Recognition of a Helical Surface on a Carrier Domain

A surface that mixes exposed hydrophobic side chains with charged ones poses two problems at once. A binder must cover the nonpolar groups closely enough to displace water, and it must leave the neighboring charges either solvated or paired. The target here, a carrier domain-containing protein from Actinomycetes, presented such a surface: a largely helical site where methionine, valine, leucine and tryptophan lay among arginines and a glutamate.

Target sequence: MEANELKSVESTVLEAWCGALGLDVVAPDVPFAALGGDSMRAVRVLSRLWRELGVELPVHTLGNDTTAAELATAVRAHMSGPTA

Starting sequence of the 94-residue minibinder: SARPVRRKIMKKFGKIEKYKKEYEKINQEIANKISVLLTAMKEGDLFAIVTVIQALLYAVPDDTKLNRKFRKDLKKLRKLAEKAIELEAEEAAQ

All structures and effects described here came from a predictive model, and real binding may differ.

In the starting complex, the binder's second helix laid V36 and T39 against target M40 and paired E43 with target R44. On its third helix, F47 rested against target S47, W50 and R51, while binder V50, V52 and A55 met target W50, V43 and V59, respectively. Binder Q54 hydrogen-bonded to target E56, and I85 reached from the fourth helix to target W50. Each trial was made from the baseline, the best design up to that point, and compared with it. All replacements were in the binder.

The first trial made the replacement E82->R in the fourth helix, and the predicted effect was positive. The glutamate had no stable partner, whereas the arginine formed a salt bridge with E56 in a target loop. Binder Y58 also settled against target V59 and H60. Complementary charge probably accounted for the gain, and R82 entered the baseline.

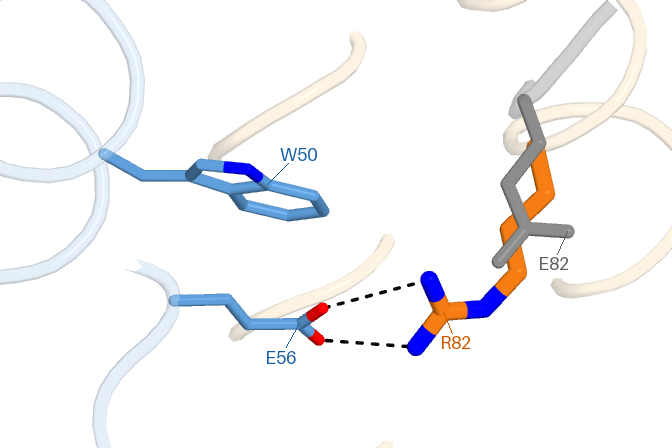
E82->R near target W50 and E56, with the old side chain in gray, the new one in orange and target residues in blue. The close-ups each come from a single predicted structure, whose polar contacts are dashed; the text goes by what most predictions agree on, which may be fewer bonds.

Trial 2 combined D45->T in a loop with Y58->R in the third helix, and predicted binding was greatly reduced. In the baseline, D45 formed a salt bridge with target R51, and Y58 lay against target V59 and H60. The variant could not be placed reliably on the target, so its contacts were unknown and neither replacement could be singled out.

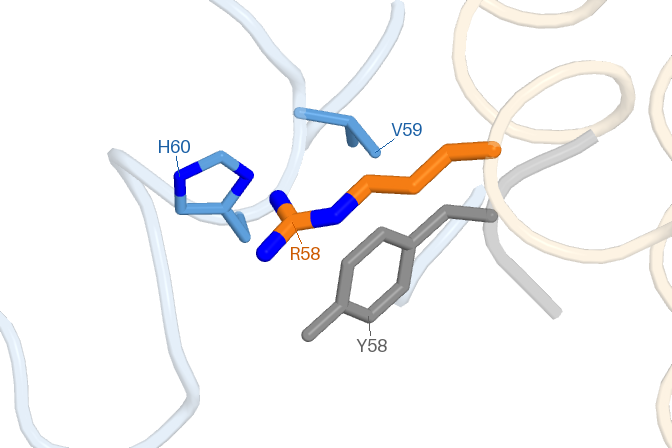
Y58->R beside target V59 and H60.

With E43->R and F47->I, the variant in trial 3 ranked far lower. No dependable arrangement of the complex emerged. One replacement put a positive charge where glutamate had paired with target R44, and the other removed the ring that spanned target S47, W50 and R51. Either could have caused the loss.

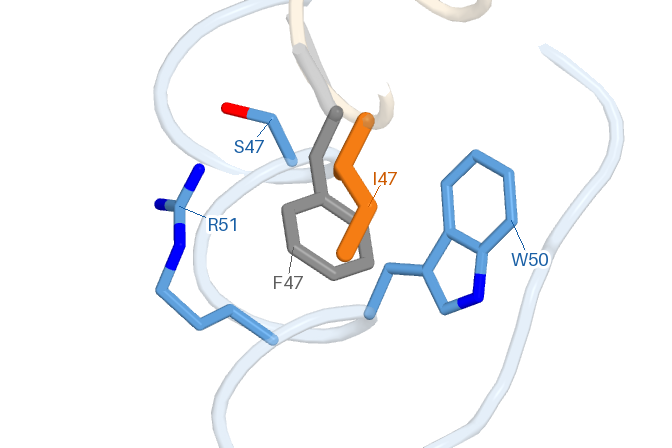
F47->I with target S47, W50 and R51.

Trial 4 paired K33->Q in the second helix with T51->R in the third, a combination expected to hurt. Q33 lay against target M40, where the lysine had only grazed target S39. R51 kept the threonine's contact with target L46, reached S47 and hydrogen-bonded to the backbone of target L57. However, binder positions 51 and 52 both lost contact with target V43, which may have outweighed the new interactions.

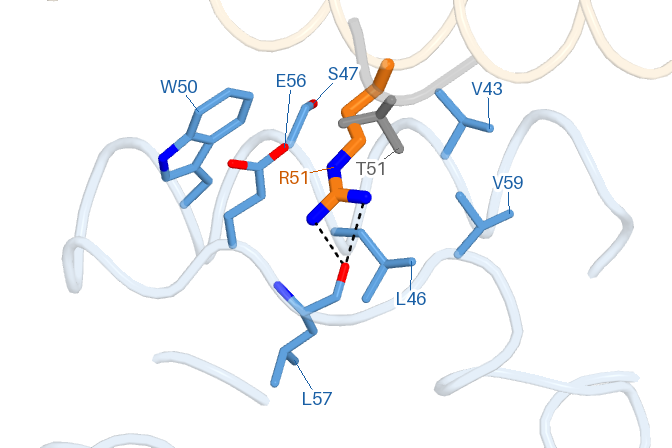
T51->R among target V43, L46, S47, W50, E56, L57 and V59.

In trial 5, F47->M and V50->E had a strongly negative predicted effect. Both original residues had rested on target W50, and the variant had no trustworthy binding geometry. Exchanging a rigid ring for a flexible chain could have loosened the packing, and a carboxylate is costly to bury against an indole, but the two effects were not separated.

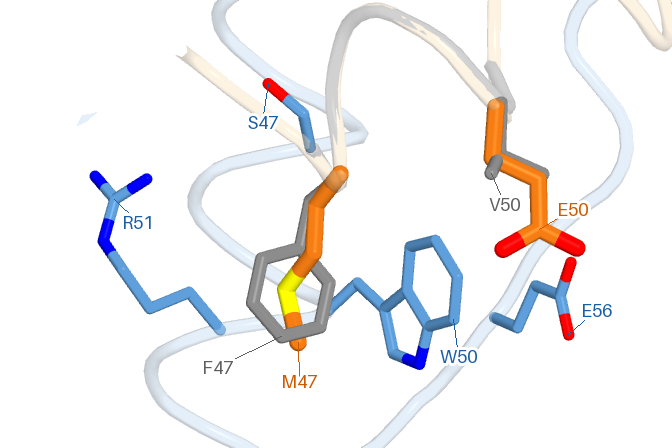
F47->M and V50->E with target S47, W50, R51 and E56.

Trial 6 tested V50->M alone, and the variant was predicted to bind more weakly. Methionine still touched target W50, but binder I85 no longer did. The salt bridge from binder R82 to target E56 also disappeared, as did the contact of binder Y58 with target V59. The longer side chain seemed to keep its own contact at its neighbors' expense.

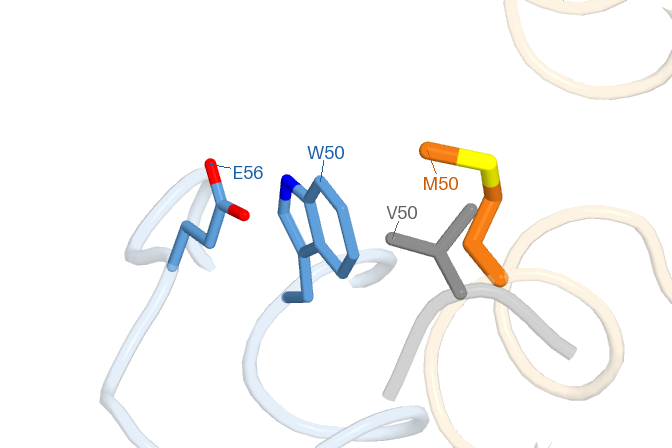
V50->M beside target W50 and E56.

V50->A and Y58->F, made together in trial 7, left predicted binding about the same. Alanine still reached target W50. Phenylalanine did not hold the tyrosine's contacts with target V59 and H60, while binder Q54 gained a hydrogen bond to the backbone of target V59. A small residue thus appeared acceptable at position 50, at least in this pairing. Neither replacement was kept.

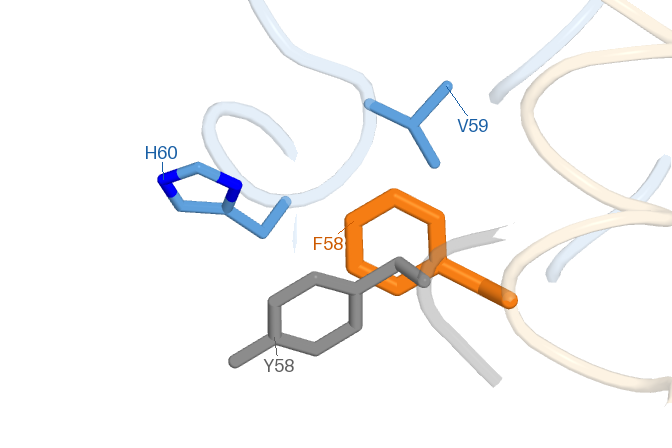
Y58->F with target V59 and H60.

Trial 8 introduced Y58->H and I85->W, and the design ranked far lower. Y58 had covered target V59 and H60, and I85 had touched target W50, but the variant's position was too uncertain to assign new contacts. A bulky indole at position 85 may have crowded the target's tryptophan, although a contribution from the histidine could not be excluded.

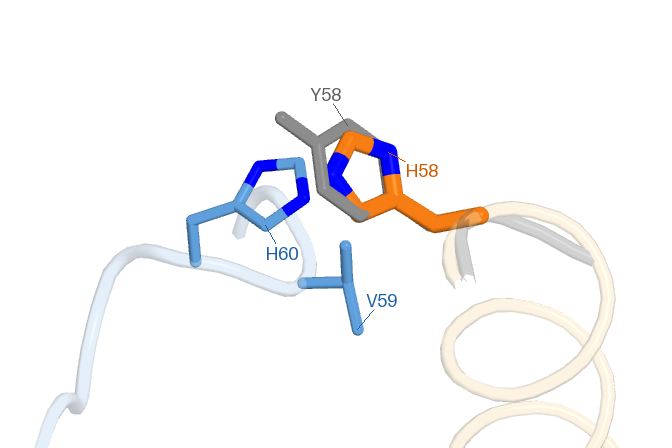
Y58->H, overlaid on the baseline pose, with target V59 and H60.

In trial 9, Y58->E made essentially no difference to predicted binding. Glutamate only brushed target V59 and gave up the contact with target H60. That an acid could stand in for an aromatic ring suggested that the tyrosine's packing contributed little. The baseline stayed as it was.

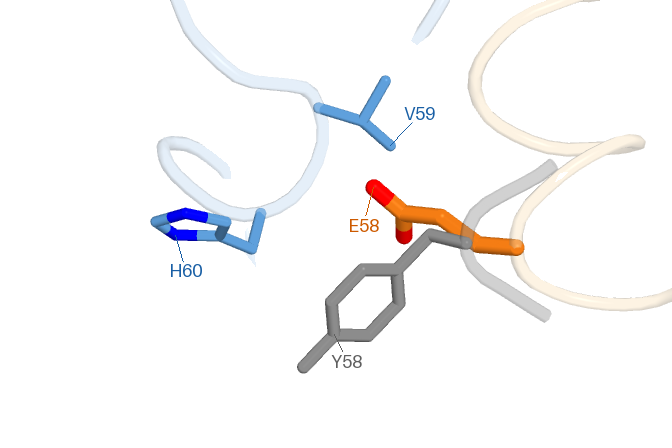
Y58->E near target V59 and H60.

The predicted effect of T39->R in trial 10 was neutral. Threonine made only glancing contact with target M40 in this baseline. Arginine lay more fully against it, but brought a positive charge close to target R44. Better packing and charge repulsion may have cancelled, and the threonine was retained.

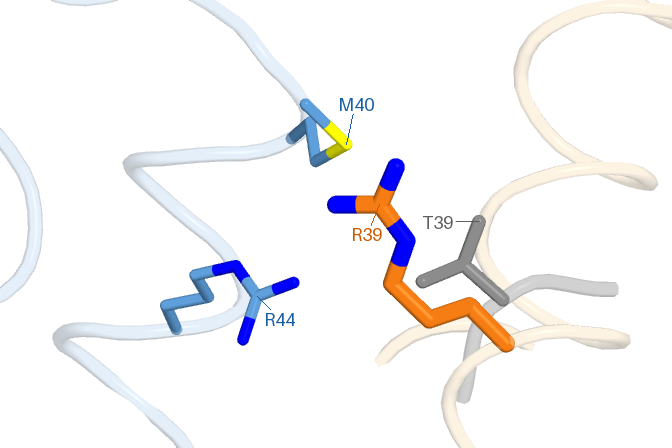
T39->R beside target M40 and R44.

Trial 11 made the replacement Y58->I, which ranked about level with the baseline and was not adopted. Isoleucine made no lasting contact with the target, where tyrosine had met V59 and H60. This again implied that a contact visible in a structure need not contribute much to predicted affinity.

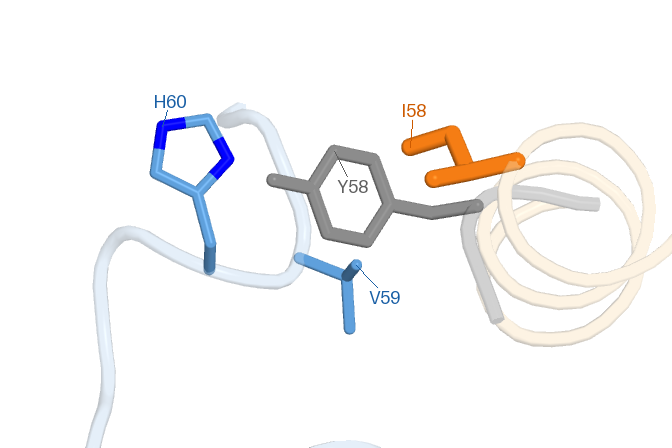
Y58->I with target V59 and H60.

In trial 12, V52->A in the third helix greatly improved predicted binding. Alanine touched target V43 just as valine had, and binder K33 gained a hydrogen bond to target S39. These contacts alone hardly explained so large an effect. Possibly the smaller residue let the helices approach more comfortably, or its greater helix propensity steadied the binder. A52 joined R82 in the baseline.

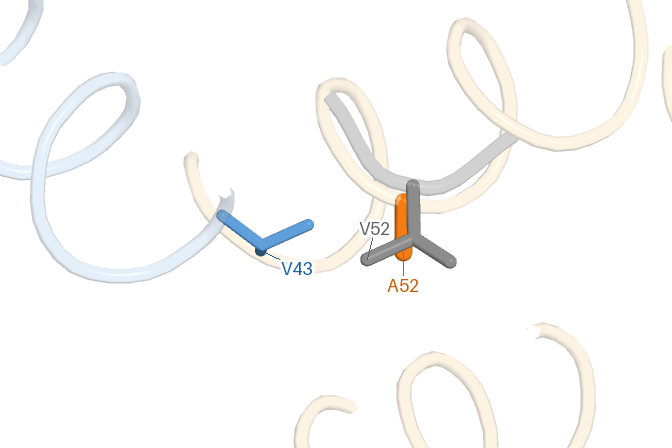
V52->A beside target V43.

Trial 13 made the reversal R82->E, and this variant was predicted to bind far more weakly. The salt bridge with target E56 gave way to two carboxylates in close proximity. Together with the first trial, this single replacement supported the inference that position 82 was sensitive to the target's negative charge, with either valine or alanine at binder position 52.

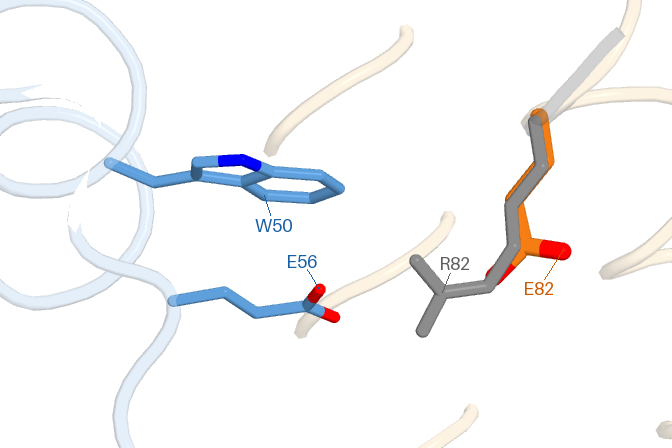
R82->E near target W50 and E56.

E43->D and Q54->I, combined in trial 14, were expected to hurt considerably. Aspartate, one methylene shorter than glutamate, kept the charge but lost the salt bridge to target R44. Isoleucine rested against target V59, where glutamine had by now only skimmed target E56 and V59. The acid's shorter reach and the loss of a polar group near target E56 were both plausible causes.

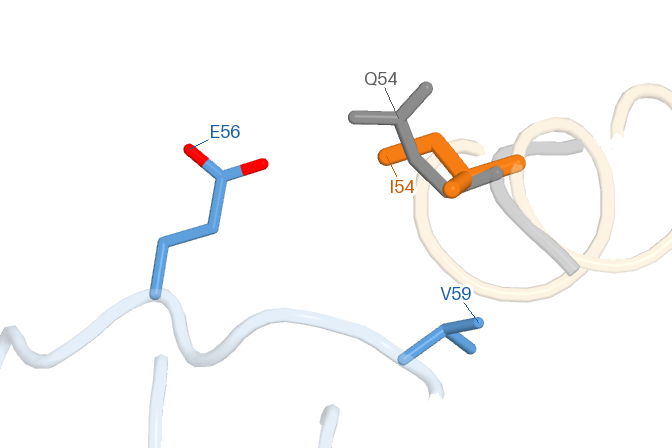
Q54->I with target E56 and V59.

Trial 15 tested Q54->Y alone, and predicted binding was sharply reduced. Like glutamine, tyrosine made only marginal contact with target E56 and V59, and binder R82 even gained a contact with target W50. The contacts therefore did not explain the result. Both variants at position 54 were nonetheless consistent with a preference for a flexible, polar side chain.

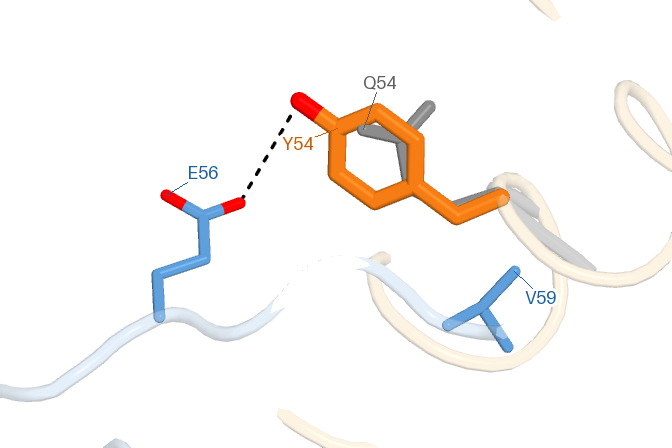
Q54->Y beside target E56 and V59.

In trial 16, V36->I and A40->V in the second helix gave a design predicted to bind more tightly. Isoleucine covered target S39, M40 and V43, as valine had. V40 lightly touched target R44, where alanine had no regular partner, and the hydrogen bond from binder K33 to target S39 was lost. A little more nonpolar bulk may have improved the fit, though neither replacement could be credited alone. Both were carried into the baseline.

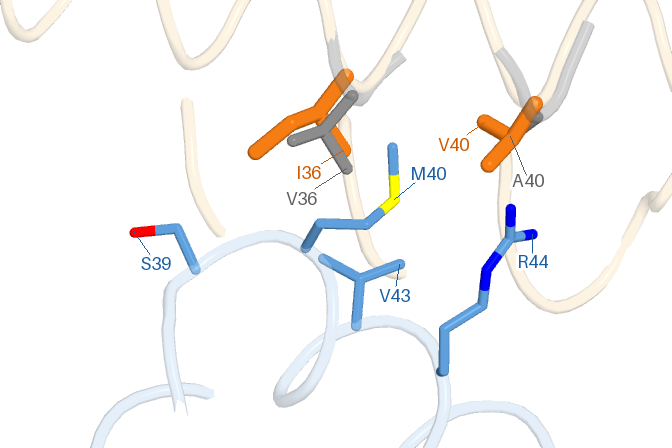
V36->I and A40->V with target S39, M40, V43 and R44.

Trial 17 changed the same positions with I36->L and V40->D, and the predicted effect was negative. Leucine held target M40 and V43 but not S39. D40 formed a salt bridge with target R44 while binder E43 lost its own, so one ion pair apparently displaced another. Binder K33 regained its hydrogen bond to target S39 and binder T51 reached target S47, but binder T39 and F47 drew away from target M40 and S47, respectively.

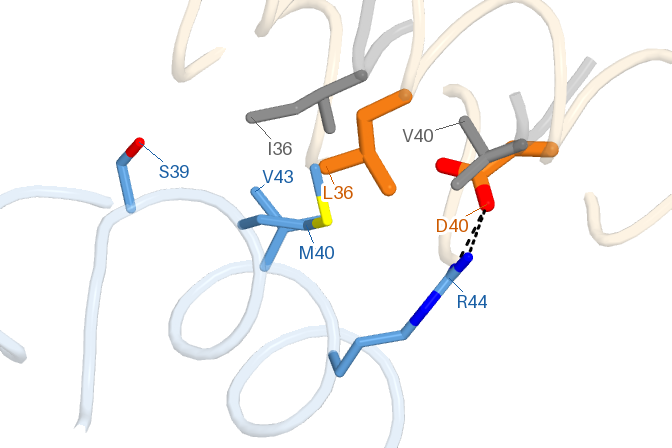
I36->L and V40->D with target S39, M40, V43 and R44.

T51->P, in trial 18, ranked lower. Proline retained contact with target L46 but lost target V43, as did binder I36. Binder A48 gained a backbone hydrogen bond to target S47, and binder Q54 settled against target V59. Proline lacks an amide hydrogen and may have distorted the third helix. As in trial 4, a lower rank coincided with poorer coverage of target V43.

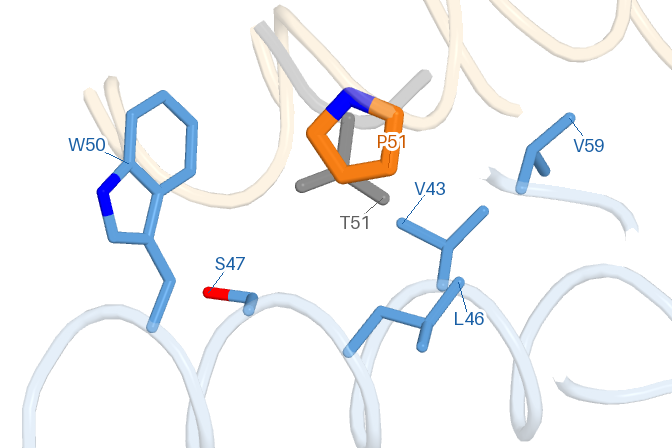
T51->P among target V43, L46, S47, W50 and V59.

Trial 19 combined E17->K in the first helix with F47->Q, and predicted binding was reduced. Position 17 had no persistent target contact with either residue. Q47 still met target S47 and W50 but no longer R51. Loss of the broad aromatic face was the likelier cause, although it was not tested alone.

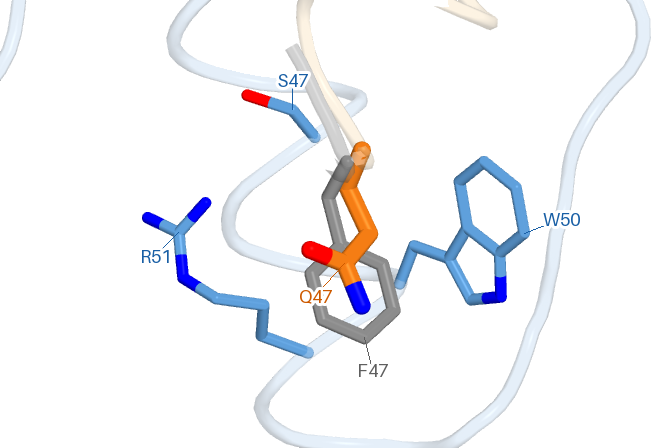
F47->Q beside target S47, W50 and R51.

The best design overall was that of trial 16, which carried V36->I, A40->V, V52->A and E82->R. It ranked far higher than the start, and its interface was predicted with confidence.

Final sequence: SARPVRRKIMKKFGKIEKYKKEYEKINQEIANKISILLTVMKEGDLFAIVTAIQALLYAVPDDTKLNRKFRKDLKKLRKLARKAIELEAEEAAQ

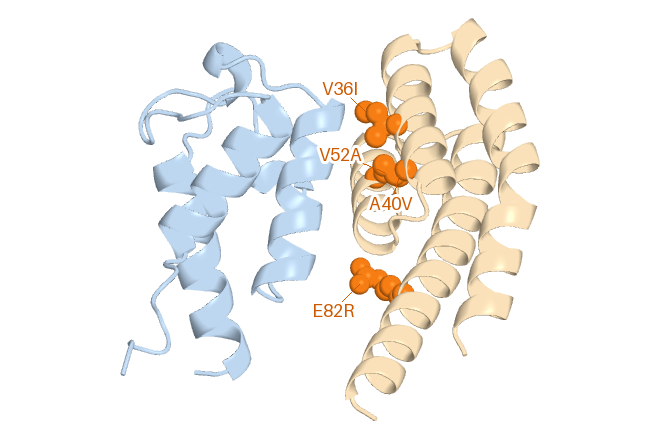
The final complex, with the target in pale blue, the binder in pale orange and the side chains that differ from the start as orange spheres.

Taken together, the predictions favored closely fitted nonpolar packing bordered by complementary charges. Binder I36, T39 and T51 covered the patch formed by target M40, V43 and L46, with a small alanine preferred at position 52 and valine at 40 favored jointly with I36. Around target W50, the best arrangement was an aromatic F47, a compact residue at 50 and an aliphatic I85. Binder E43, D45 and R82 paired with target R44, R51 and E56, respectively, although only the R82 pairing was tested in isolation. Glutamine was preferred at binder position 54, whereas position 58 accepted several quite different side chains.

The predictions argued against an acid at binder position 82, a longer side chain at 50, proline at 51 and tyrosine at 54. Less directly, the paired replacements cautioned against removing the ring at 47, shortening or reversing the acid at 43, enlarging 85, or adding a second acid to compete for target R44. New contacts tended to bring no predicted benefit when they displaced existing ones.